A phenylalanine on one of the target's helices lies at the centre of the starting interface, surrounded by nanobody side chains. The target is a polyketide cyclase from Dielma fastidiosa, possibly a single domain of it. All structures and binding effects here are computed estimates that only experiments could confirm.

Target sequence: MTSSKIKMTIDAPLTCVWEVVTSLENYTWRSDISKLEVINDKQFVEISQEGISTYFTITVTKPYQQWAFDIENDNMTGHWIGNFTDHETYTEVEFIETVTAKKILMKPFIKMYLKKQQAIYCQDLKRAVKDRN

Starting nanobody: QVQLQESGGGLVQPGGSLRLSCAASGRISPNSYMSWFRQAPGKEREFVAVADRDTGDKFYADSVQGRFTVSRDDAKNTVYLQMNSLKPEDTAVYYCAIVELLPYGAPIAYWGQGTQVTVSA

A model of the two together, with the target as the first chain:
């Protein structure tokens, strides 16, 4: 089990940041996925640019405070937590991802992998928020 | 399609040092990690070290932490392993590997032929 955390500020109001992050309808800001399919009010599927399906189950929705979900595919299981803090004109975000690799070869690299994925996510988020303003 | 060539192995006394090199040729995906593994006789192949091309972060197996240093020359697509304070338990065939990790994907490994390191009095 490997965990990675990123904490940063986004130069936008909390309502904007929250709505970008939690939207299951407007996902094109994500560079790492080709499609998102809603299954029901708790579950959705992301399809990567390479066609890999990953299943997500929402575990926490505290509007404008916390969003969390479990992650499952053939190669890994995980849990993702997003914490949001209001600073009036900007928003502080904390994203925590915990992953268990199902493939032994992946285990030594999982920390570096998670850090890269978090960096891409945050870069995409900053770009998406900037474009809305 | 990727070719890996290790060099620098040999016989060394306990407490000695060796420097391994691995040059990669061919196409290397940006989602790939050039790394070192080793396999002692009768044991499974185990991870030793990796350097992240993008961040410069380095990770080591606990058994080599503080004694081995991994580095990269990106212009040459070459990774190095500086091995200091060598112990008899470091005796193994050392393999260079490219491990490809796509987002949420299965890992794919490409292996070199290996270079023997022997630590013996």
């Amino acid at each position: 089990m490997t965990s990675s955390k990123i904490k940063m500020t986004i130069d936008a109001p909390l309502t904007c940041v929250w709505e970008v992050v939690t939207s299951l309808e407007n996902y094109t800001w994500r560079s790492d996925i080709s499609k998102l399919e809603v299954i029901n009010d708790k579950q959705f599927v992301e399809i990567s640019q390479e066609g890999i399906s990953t299943y997500f189950t929402i575990t926490v929705t505290k509007p404008y405070q916390q969003w969390a979900f479990d992650i499952e595919n053939d190669n890994m299981t995980g849990h993702w937590i997003g914490n949001f803090t209001d600073h009036e004109t900007y928003t502080e975000v904390e994203f925590i991802e915990t992953v268990t690799a199902k493939k032994i070869l992946m285990k030594p690299f999982i920390k570096m992998y998670l850090k890269k994925q978090q960096a891409i996510y945050c870069q995409d988020l900053k770009r998406a928020v900037k474009d809305r303003n | 399609q990727v070719q890996l060539q290790e060099s620098g192995g040999g016989l060394v006394q306990p407490g000695g040092s060796l420097r391994l090199s691995c040059a990669a040729s061919g196409r290397i995906s940006p989602n790939s990690y050039m790394s070192w593994f080793r396999q002692a006789p009768g044991k499974e192949r185990e991870f030793v070290a990796v350097a992240d091309r993008d961040t410069g972060d380095k990770f080591y197996a606990d058994s080599v932490q503080g004694r081995f240093t991994v580095s990269r020359d990106d212009a040459k697509n070459t990774v190095y392993l500086q091995m200091n304070s060598l112990k008899p338990e470091d005796t193994a065939v050392y393999y260079c590997a490219i491990v490809e990790l796509l987002p949420y994907g299965a890992p794919i490994a490409y292996w070199g032929q290996g270079t023997q390191v022997t630590v013996s009095a």

Numbering is sequential along each chain rather than following an antibody scheme. At the start, binder Tyr33, Phe37, Val50, Val99 and Leu101 pack on target Phe109, while binder Asp52 and Asp54 form salt bridges with target Lys116. Each variant is built on, and compared with, the best design so far.

## Variant 1

Tyr33 to Asp, Asp54 to Gly and Tyr104 to Phe: a far worse predicted binder. No reliable pose emerges, so the new contacts are unknown. The mutations remove a ring from target Phe109 and Met112, a salt bridge to target Lys116 and a CDR3 hydroxyl, and their effects cannot be separated.

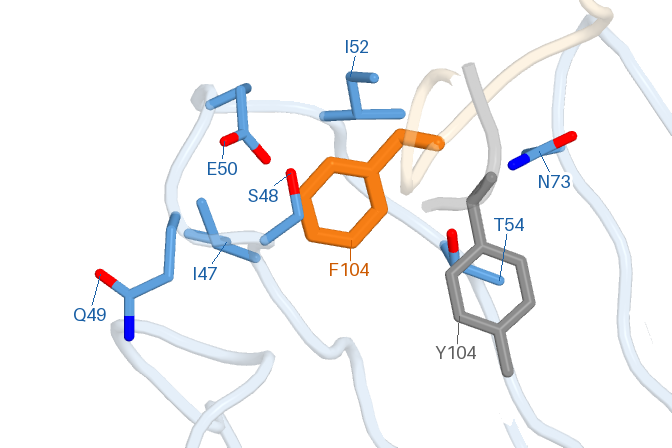
Tyr104 to Phe, laid onto the earlier pose near target Ser48, Ile52 and Asn73, with the old side chain gray, the new one orange and target residues blue. Dashes in these pictures mark polar contacts in a single prediction; the text follows the consensus of the predictions, so the two can differ.

## Variant 2

If Tyr33 to Ile, Asp52 to Glu, Leu101 to Asp and Gly105 to Leu are applied, predicted binding falls sharply. Binder Leu105 gains hydrophobic contacts, but Asp101 gives up packing on target Met106, Phe109 and Tyr113 and sits near the like charge of target Glu50. Binder Ile33 only grazes the helix, and Glu52 lacks the salt bridge. These losses probably outweigh the gain.

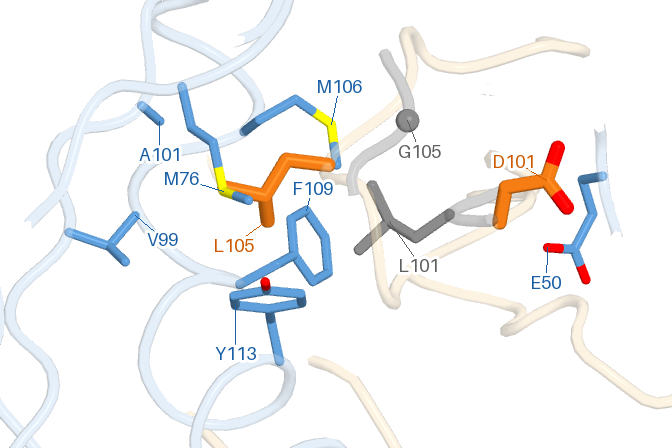
Gly105 to Leu and Leu101 to Asp, with the old binder laid onto the new pose, near target Glu50, Met76, Phe109 and Tyr113.

## Variant 3

Under Val50 to Ala, Asp52 to Pro and Ala106 to Thr, predicted affinity moves downward. The shorter Ala50 still reaches target Phe109 but loses Met112, and Pro52 cannot pair with target Lys116. A new hydrogen bond from binder Thr106 to target Asn75 apparently does not compensate.

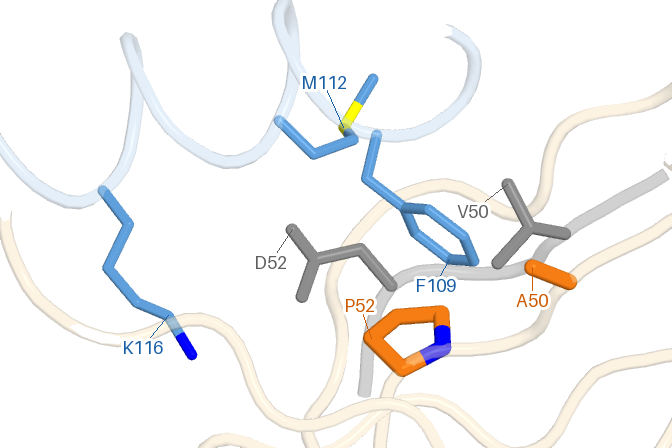
Val50 to Ala and Asp52 to Pro beside target Phe109, Met112 and Lys116.

## Variant 4

Asp52 to Glu, Pro103 to Gly and Ala109 to Ile: a much weaker binder in the model. Glu52 keeps the salt bridge, and binder Ile109 packs on target Leu105 while binder Val99 and Pro107 lose it. Gly103 gives up proline's packing on target Gln117 and may loosen CDR3, though the contacts hardly explain so large a drop.

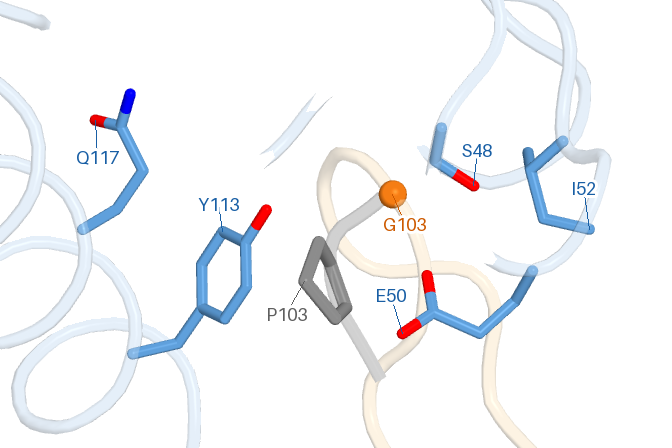
Pro103 to Gly near target Glu50, Tyr113 and Gln117.

## Variant 5

If Tyr104 to Gln is applied, binding is expected to fall steeply. Glutamine hydrogen-bonds to target Ser48 and packs on Ile52, but loses the packing on target Met76 and the backbone bond to Tyr113. Binder Val99, Leu101 and Pro103 also lose contacts, suggesting that the whole loop seats less well.

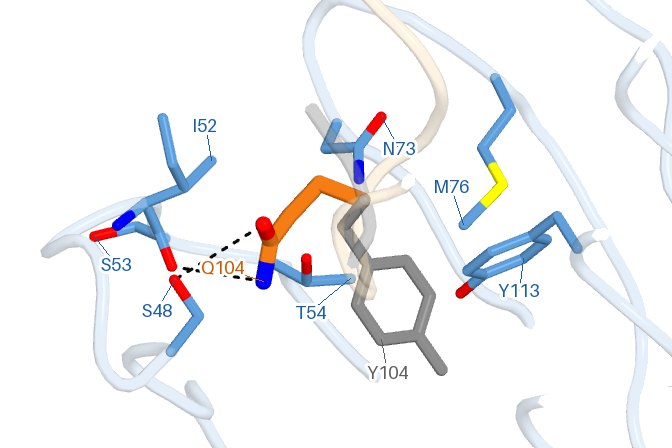
Tyr104 to Gln near target Ser48, Ile52, Met76 and Tyr113.

## Variant 6

Under Leu101 to Ile, computed affinity rises. Isoleucine packs on the same target residues: Met106, Phe109 and Tyr113. Nearby, binder Tyr104 leaves target Met76 and gains hydrogen bonds to Arg30 and Asp32. Branching closer to the backbone may settle the loop differently while keeping the patch covered. This becomes the best design so far.

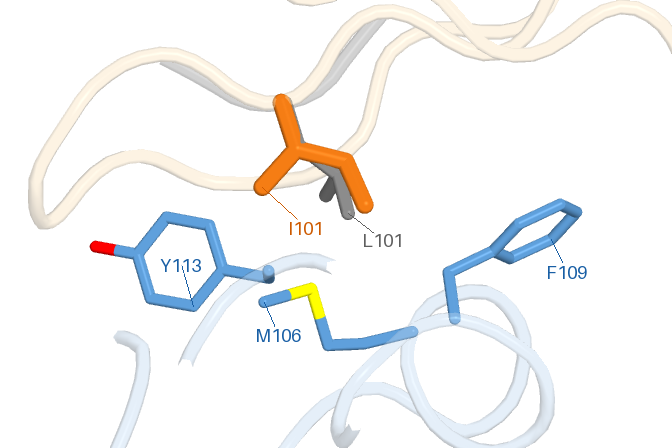
Leu101 to Ile against target Met106, Phe109 and Tyr113.

## Variant 7

Val99 to Thr, Ile101 to Asp and Pro103 to Val: predicted to be a far poorer binder. The model finds no dependable pose. Two hydrophobic neighbours of target Phe109 become polar or charged, a plausible cause, since covering an aromatic ring with such groups costs them their hydration.

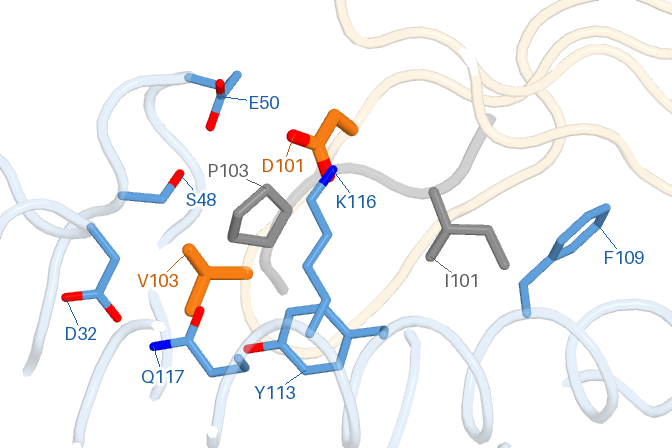
Pro103 to Val and Ile101 to Asp near target Glu50, Phe109, Tyr113 and Gln117.

## Variant 8

If Tyr33 to Phe, Leu102 to Tyr and Gly105 to Leu are applied, predicted binding goes up. Phe33 keeps the packing on target Phe109 and Met112, and Tyr102 still rests on target Glu50. Where glycine made only glancing contact, binder Leu105 fills a hydrophobic pocket of target Met76, Ala101, Met106, Ile110 and Tyr113. That is the largest contact change, though this variant does not isolate it. All three mutations carry forward.

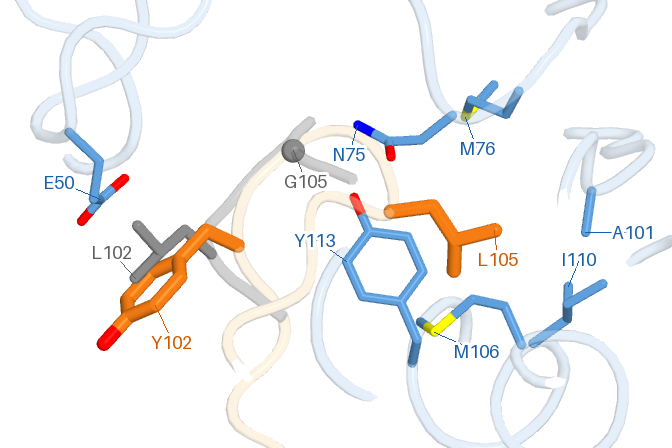
Gly105 to Leu and Leu102 to Tyr, with the old binder laid onto the new pose, near target Glu50, Met76, Met106 and Tyr113.

## Variant 9

Under Ser35 to Thr, Asp54 to Thr, Phe59 to Tyr and Leu105 to Asn, modelled affinity drops sharply. Binder Asn105 leaves the pocket to hydrogen-bond with target Ser48 and Glu50, and Thr54 loses the salt bridge to target Lys116. Thr35 and Tyr59 still touch the helix. The vacated pocket is a likely contributor.

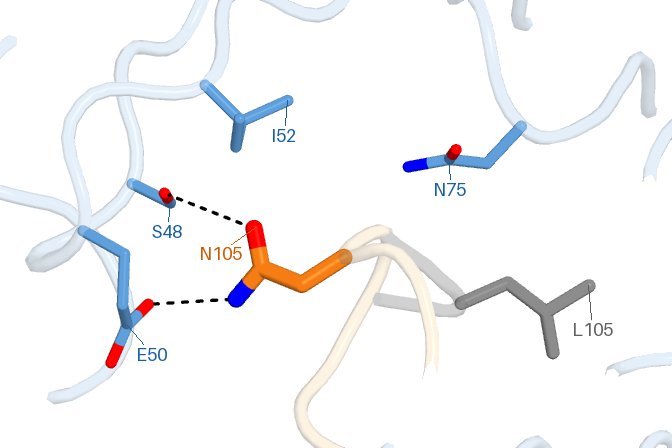
Leu105 to Asn, with the old binder laid onto the new pose, near target Ser48, Glu50 and Ile52.

## Variant 10

Pro107 to Tyr: a worse predicted binder. Proline packs on target Met106, whereas tyrosine only brushes it, and binder Phe33 loses target Phe109. In this version of the loop, the larger ring seems to find no good seat.

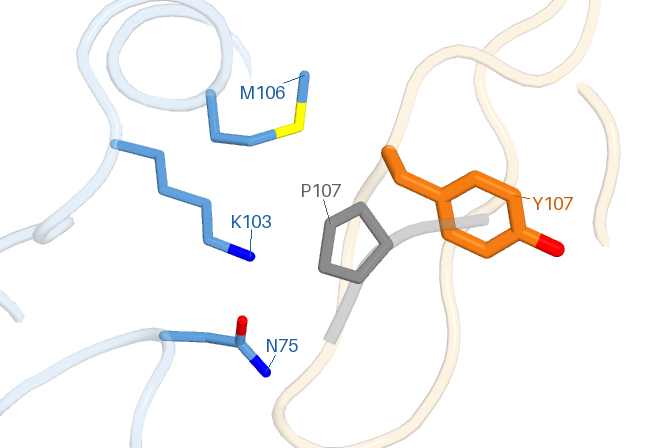
Pro107 to Tyr near target Asn75, Lys103 and Met106.

## Variant 11

If Tyr104 to Gly is applied, predicted binding goes far down. The tyrosine's hydrogen bonds to target Arg30 and Glu46 vanish, along with its packing on Thr54, Phe56 and Met76. The pose shifts, and binder Leu105 loses target Met76 and Ala101. In this setting, the tyrosine appears to hold its neighbour in the pocket.

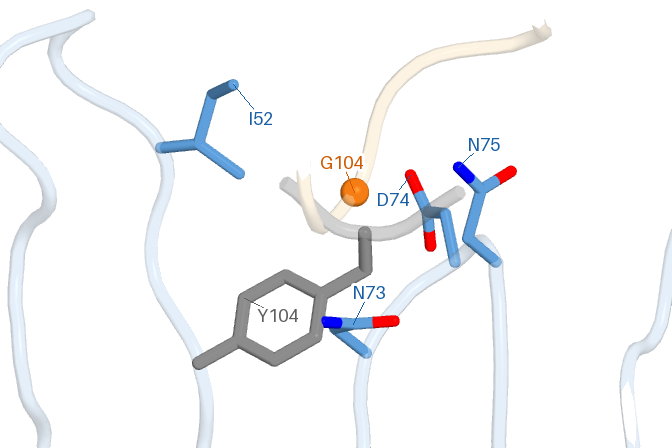
Tyr104 to Gly, with the old binder laid onto the new pose, near target Ile52, Asn73 and Asn75.

## Variant 12

Under Leu105 to Thr, expected affinity moves far downward. Threonine packs only on target Ile52, abandoning the pocket, and binder Tyr104 loses its bonds to target Arg30 and Glu46. This single mutation shows that the leucine matters in the model, probably because a short polar side chain cannot fill that space.

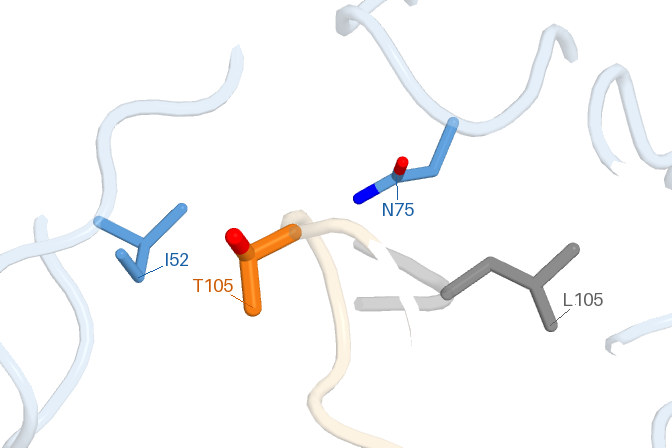
Leu105 to Thr, with the old binder laid onto the new pose, near target Ile52 and Asn75.

## Variant 13

Asn31 to Leu, Tyr104 to Thr and Leu105 to Phe: a much worse binder by prediction. Position 31 stays at the edge of the interface. Phe105 occupies the pocket, reaching target Val99 and Leu114, but loses the backbone bond to Tyr113. Thr104 lacks the tyrosine's bonds to target Arg30 and Glu46. Filling the pocket is apparently not enough by itself.

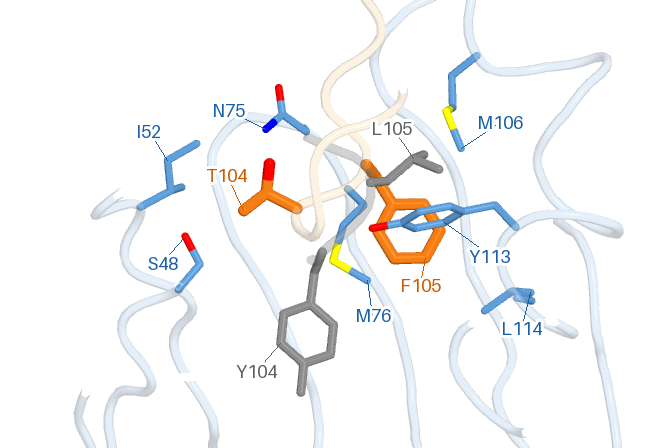
Tyr104 to Thr and Leu105 to Phe near target Ile52, Met76, Tyr113 and Leu114.

## Variant 14

If Phe59 to Leu, Tyr104 to His, Leu105 to Phe and Ala106 to Val are applied, computed binding goes down. His104 packs along target Glu46 to Thr54 and makes hydrogen bonds there, while Val106 stays on target Ile52. Phe105 again fills the pocket without the backbone bond, and Leu59 loses its hold on target Pro108. Either loss may contribute.

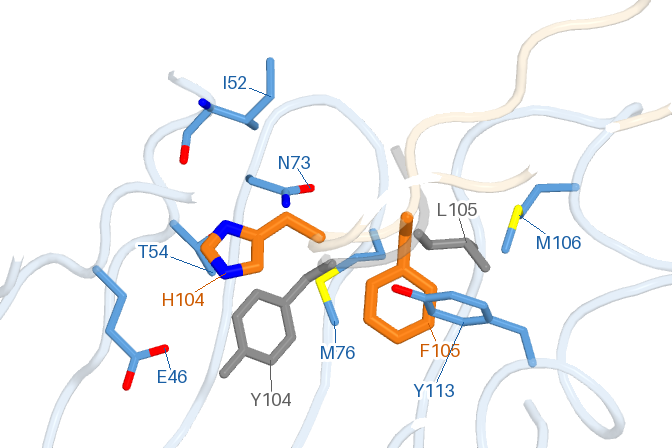
Tyr104 to His and Leu105 to Phe near target Glu46, Thr54, Met76 and Tyr113.

## Variant 15

Under Asp54 to Ser, Tyr104 to Gly, Pro107 to Tyr and Ala109 to Val, predicted affinity moves upward. Ser54 replaces the salt bridge to target Lys116 with a hydrogen bond, and binder Val109 grazes target Leu105. The Gly104 backbone bonds to target Asn73, Asn75 and Tyr113, while Tyr107 packs on target Lys103, Leu105 and Met106.

Gly104 and Tyr107 each lowered predicted binding alone. Together, glycine's flexibility may let the ring settle, which in turn may steady the loop, but the other two mutations could also contribute. All four carry forward.

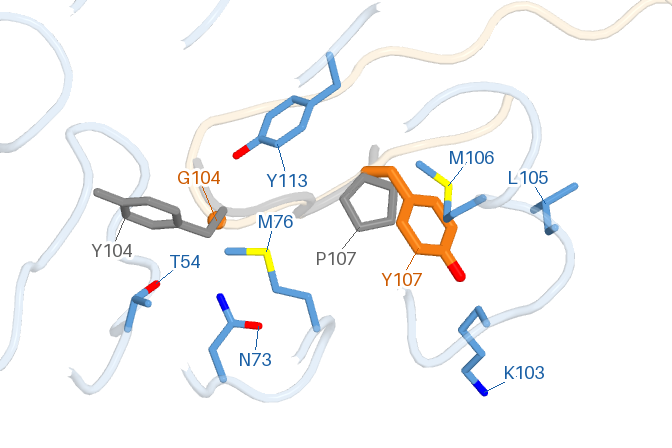
Tyr104 to Gly and Pro107 to Tyr near target Asn73, Lys103, Leu105, Met106 and Tyr113.

## Variant 16

Tyr102 to His, Pro103 to His, Ala106 to Glu and Val109 to Ile: a weaker binder in the model. The histidines add hydrogen bonds to target Glu50, Asp32, Glu46 and Gln117. However, binder Glu106 sits close to target Glu50, binder Leu105 loses target Met106, and Ile109 makes no lasting contact. Charge repulsion may offset the new bonds.

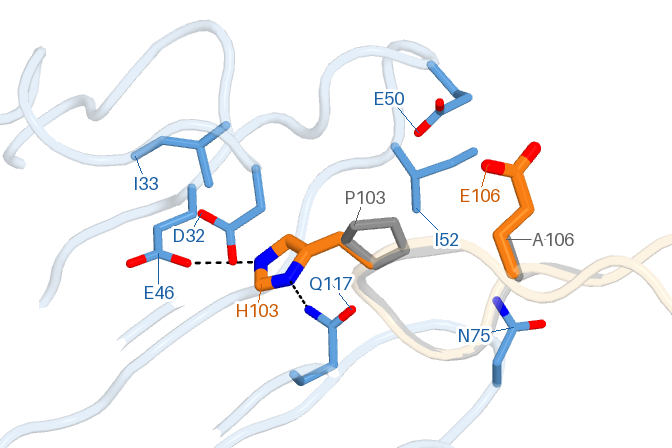
Pro103 to His and Ala106 to Glu near target Asp32, Glu46, Glu50 and Gln117.

## Variant 17

If Phe59 to Tyr, Val99 to Met, Pro103 to Asp and Leu105 to Ile are applied, predicted binding falls steeply. With no trustworthy pose, the cause is uncertain. Asp103 brings a negative charge where proline rested on target Asp32, and the side chains at binder positions 99 and 105 change shape against Phe109 and the pocket of the target.

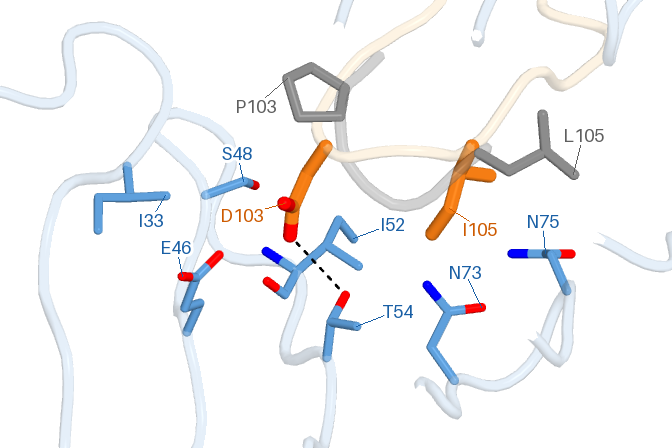
Leu105 to Ile and Pro103 to Asp near target Glu46, Ser48, Ile52 and Asn75.

## The final design

Variant 15 is the best overall, with a confidently modelled interface and far better predicted binding than the start. It carries Phe33, Ser54, Ile101, Tyr102, Gly104, Leu105, Tyr107 and Val109.

Final nanobody: QVQLQESGGGLVQPGGSLRLSCAASGRISPNSFMSWFRQAPGKEREFVAVADRSTGDKFYADSVQGRFTVSRDDAKNTVYLQMNSLKPEDTAVYYCAIVEIYPGLAYIVYWGQGTQVTVSA

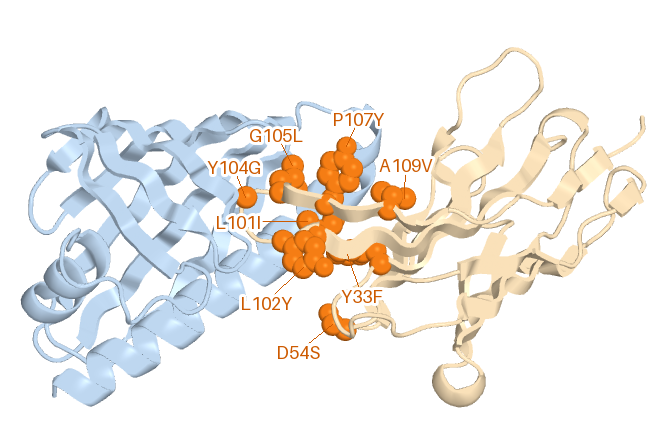
The whole final complex, with the target pale blue, the binder pale orange and the side chains that differ from the start as orange spheres.

## What the target wants

The predictions favor hydrophobic cover around target Phe109, with rings at binder positions 33 and 37 and branched side chains at 50, 99 and 101, where isoleucine beats leucine. Binder position 105 favors leucine in the pocket lined by target Met76, Ala101, Met106 and Tyr113. Target Lys116 is met by binder Asp52 and a small polar partner at 54.

Binder positions 104 and 107 are best chosen together. Tyrosine with proline fares well, as does glycine with tyrosine alongside Ser54 and Val109, but either swap alone fares worse.

The predictions disfavor short polar residues at binder position 105, reduced cover of target Phe109 and Met112, and acidic CDR3 side chains near target Glu50 or Asp32, although the last two rest on combined mutations. Extra hydrogen bonds do not rescue the variants that give up hydrophobic packing.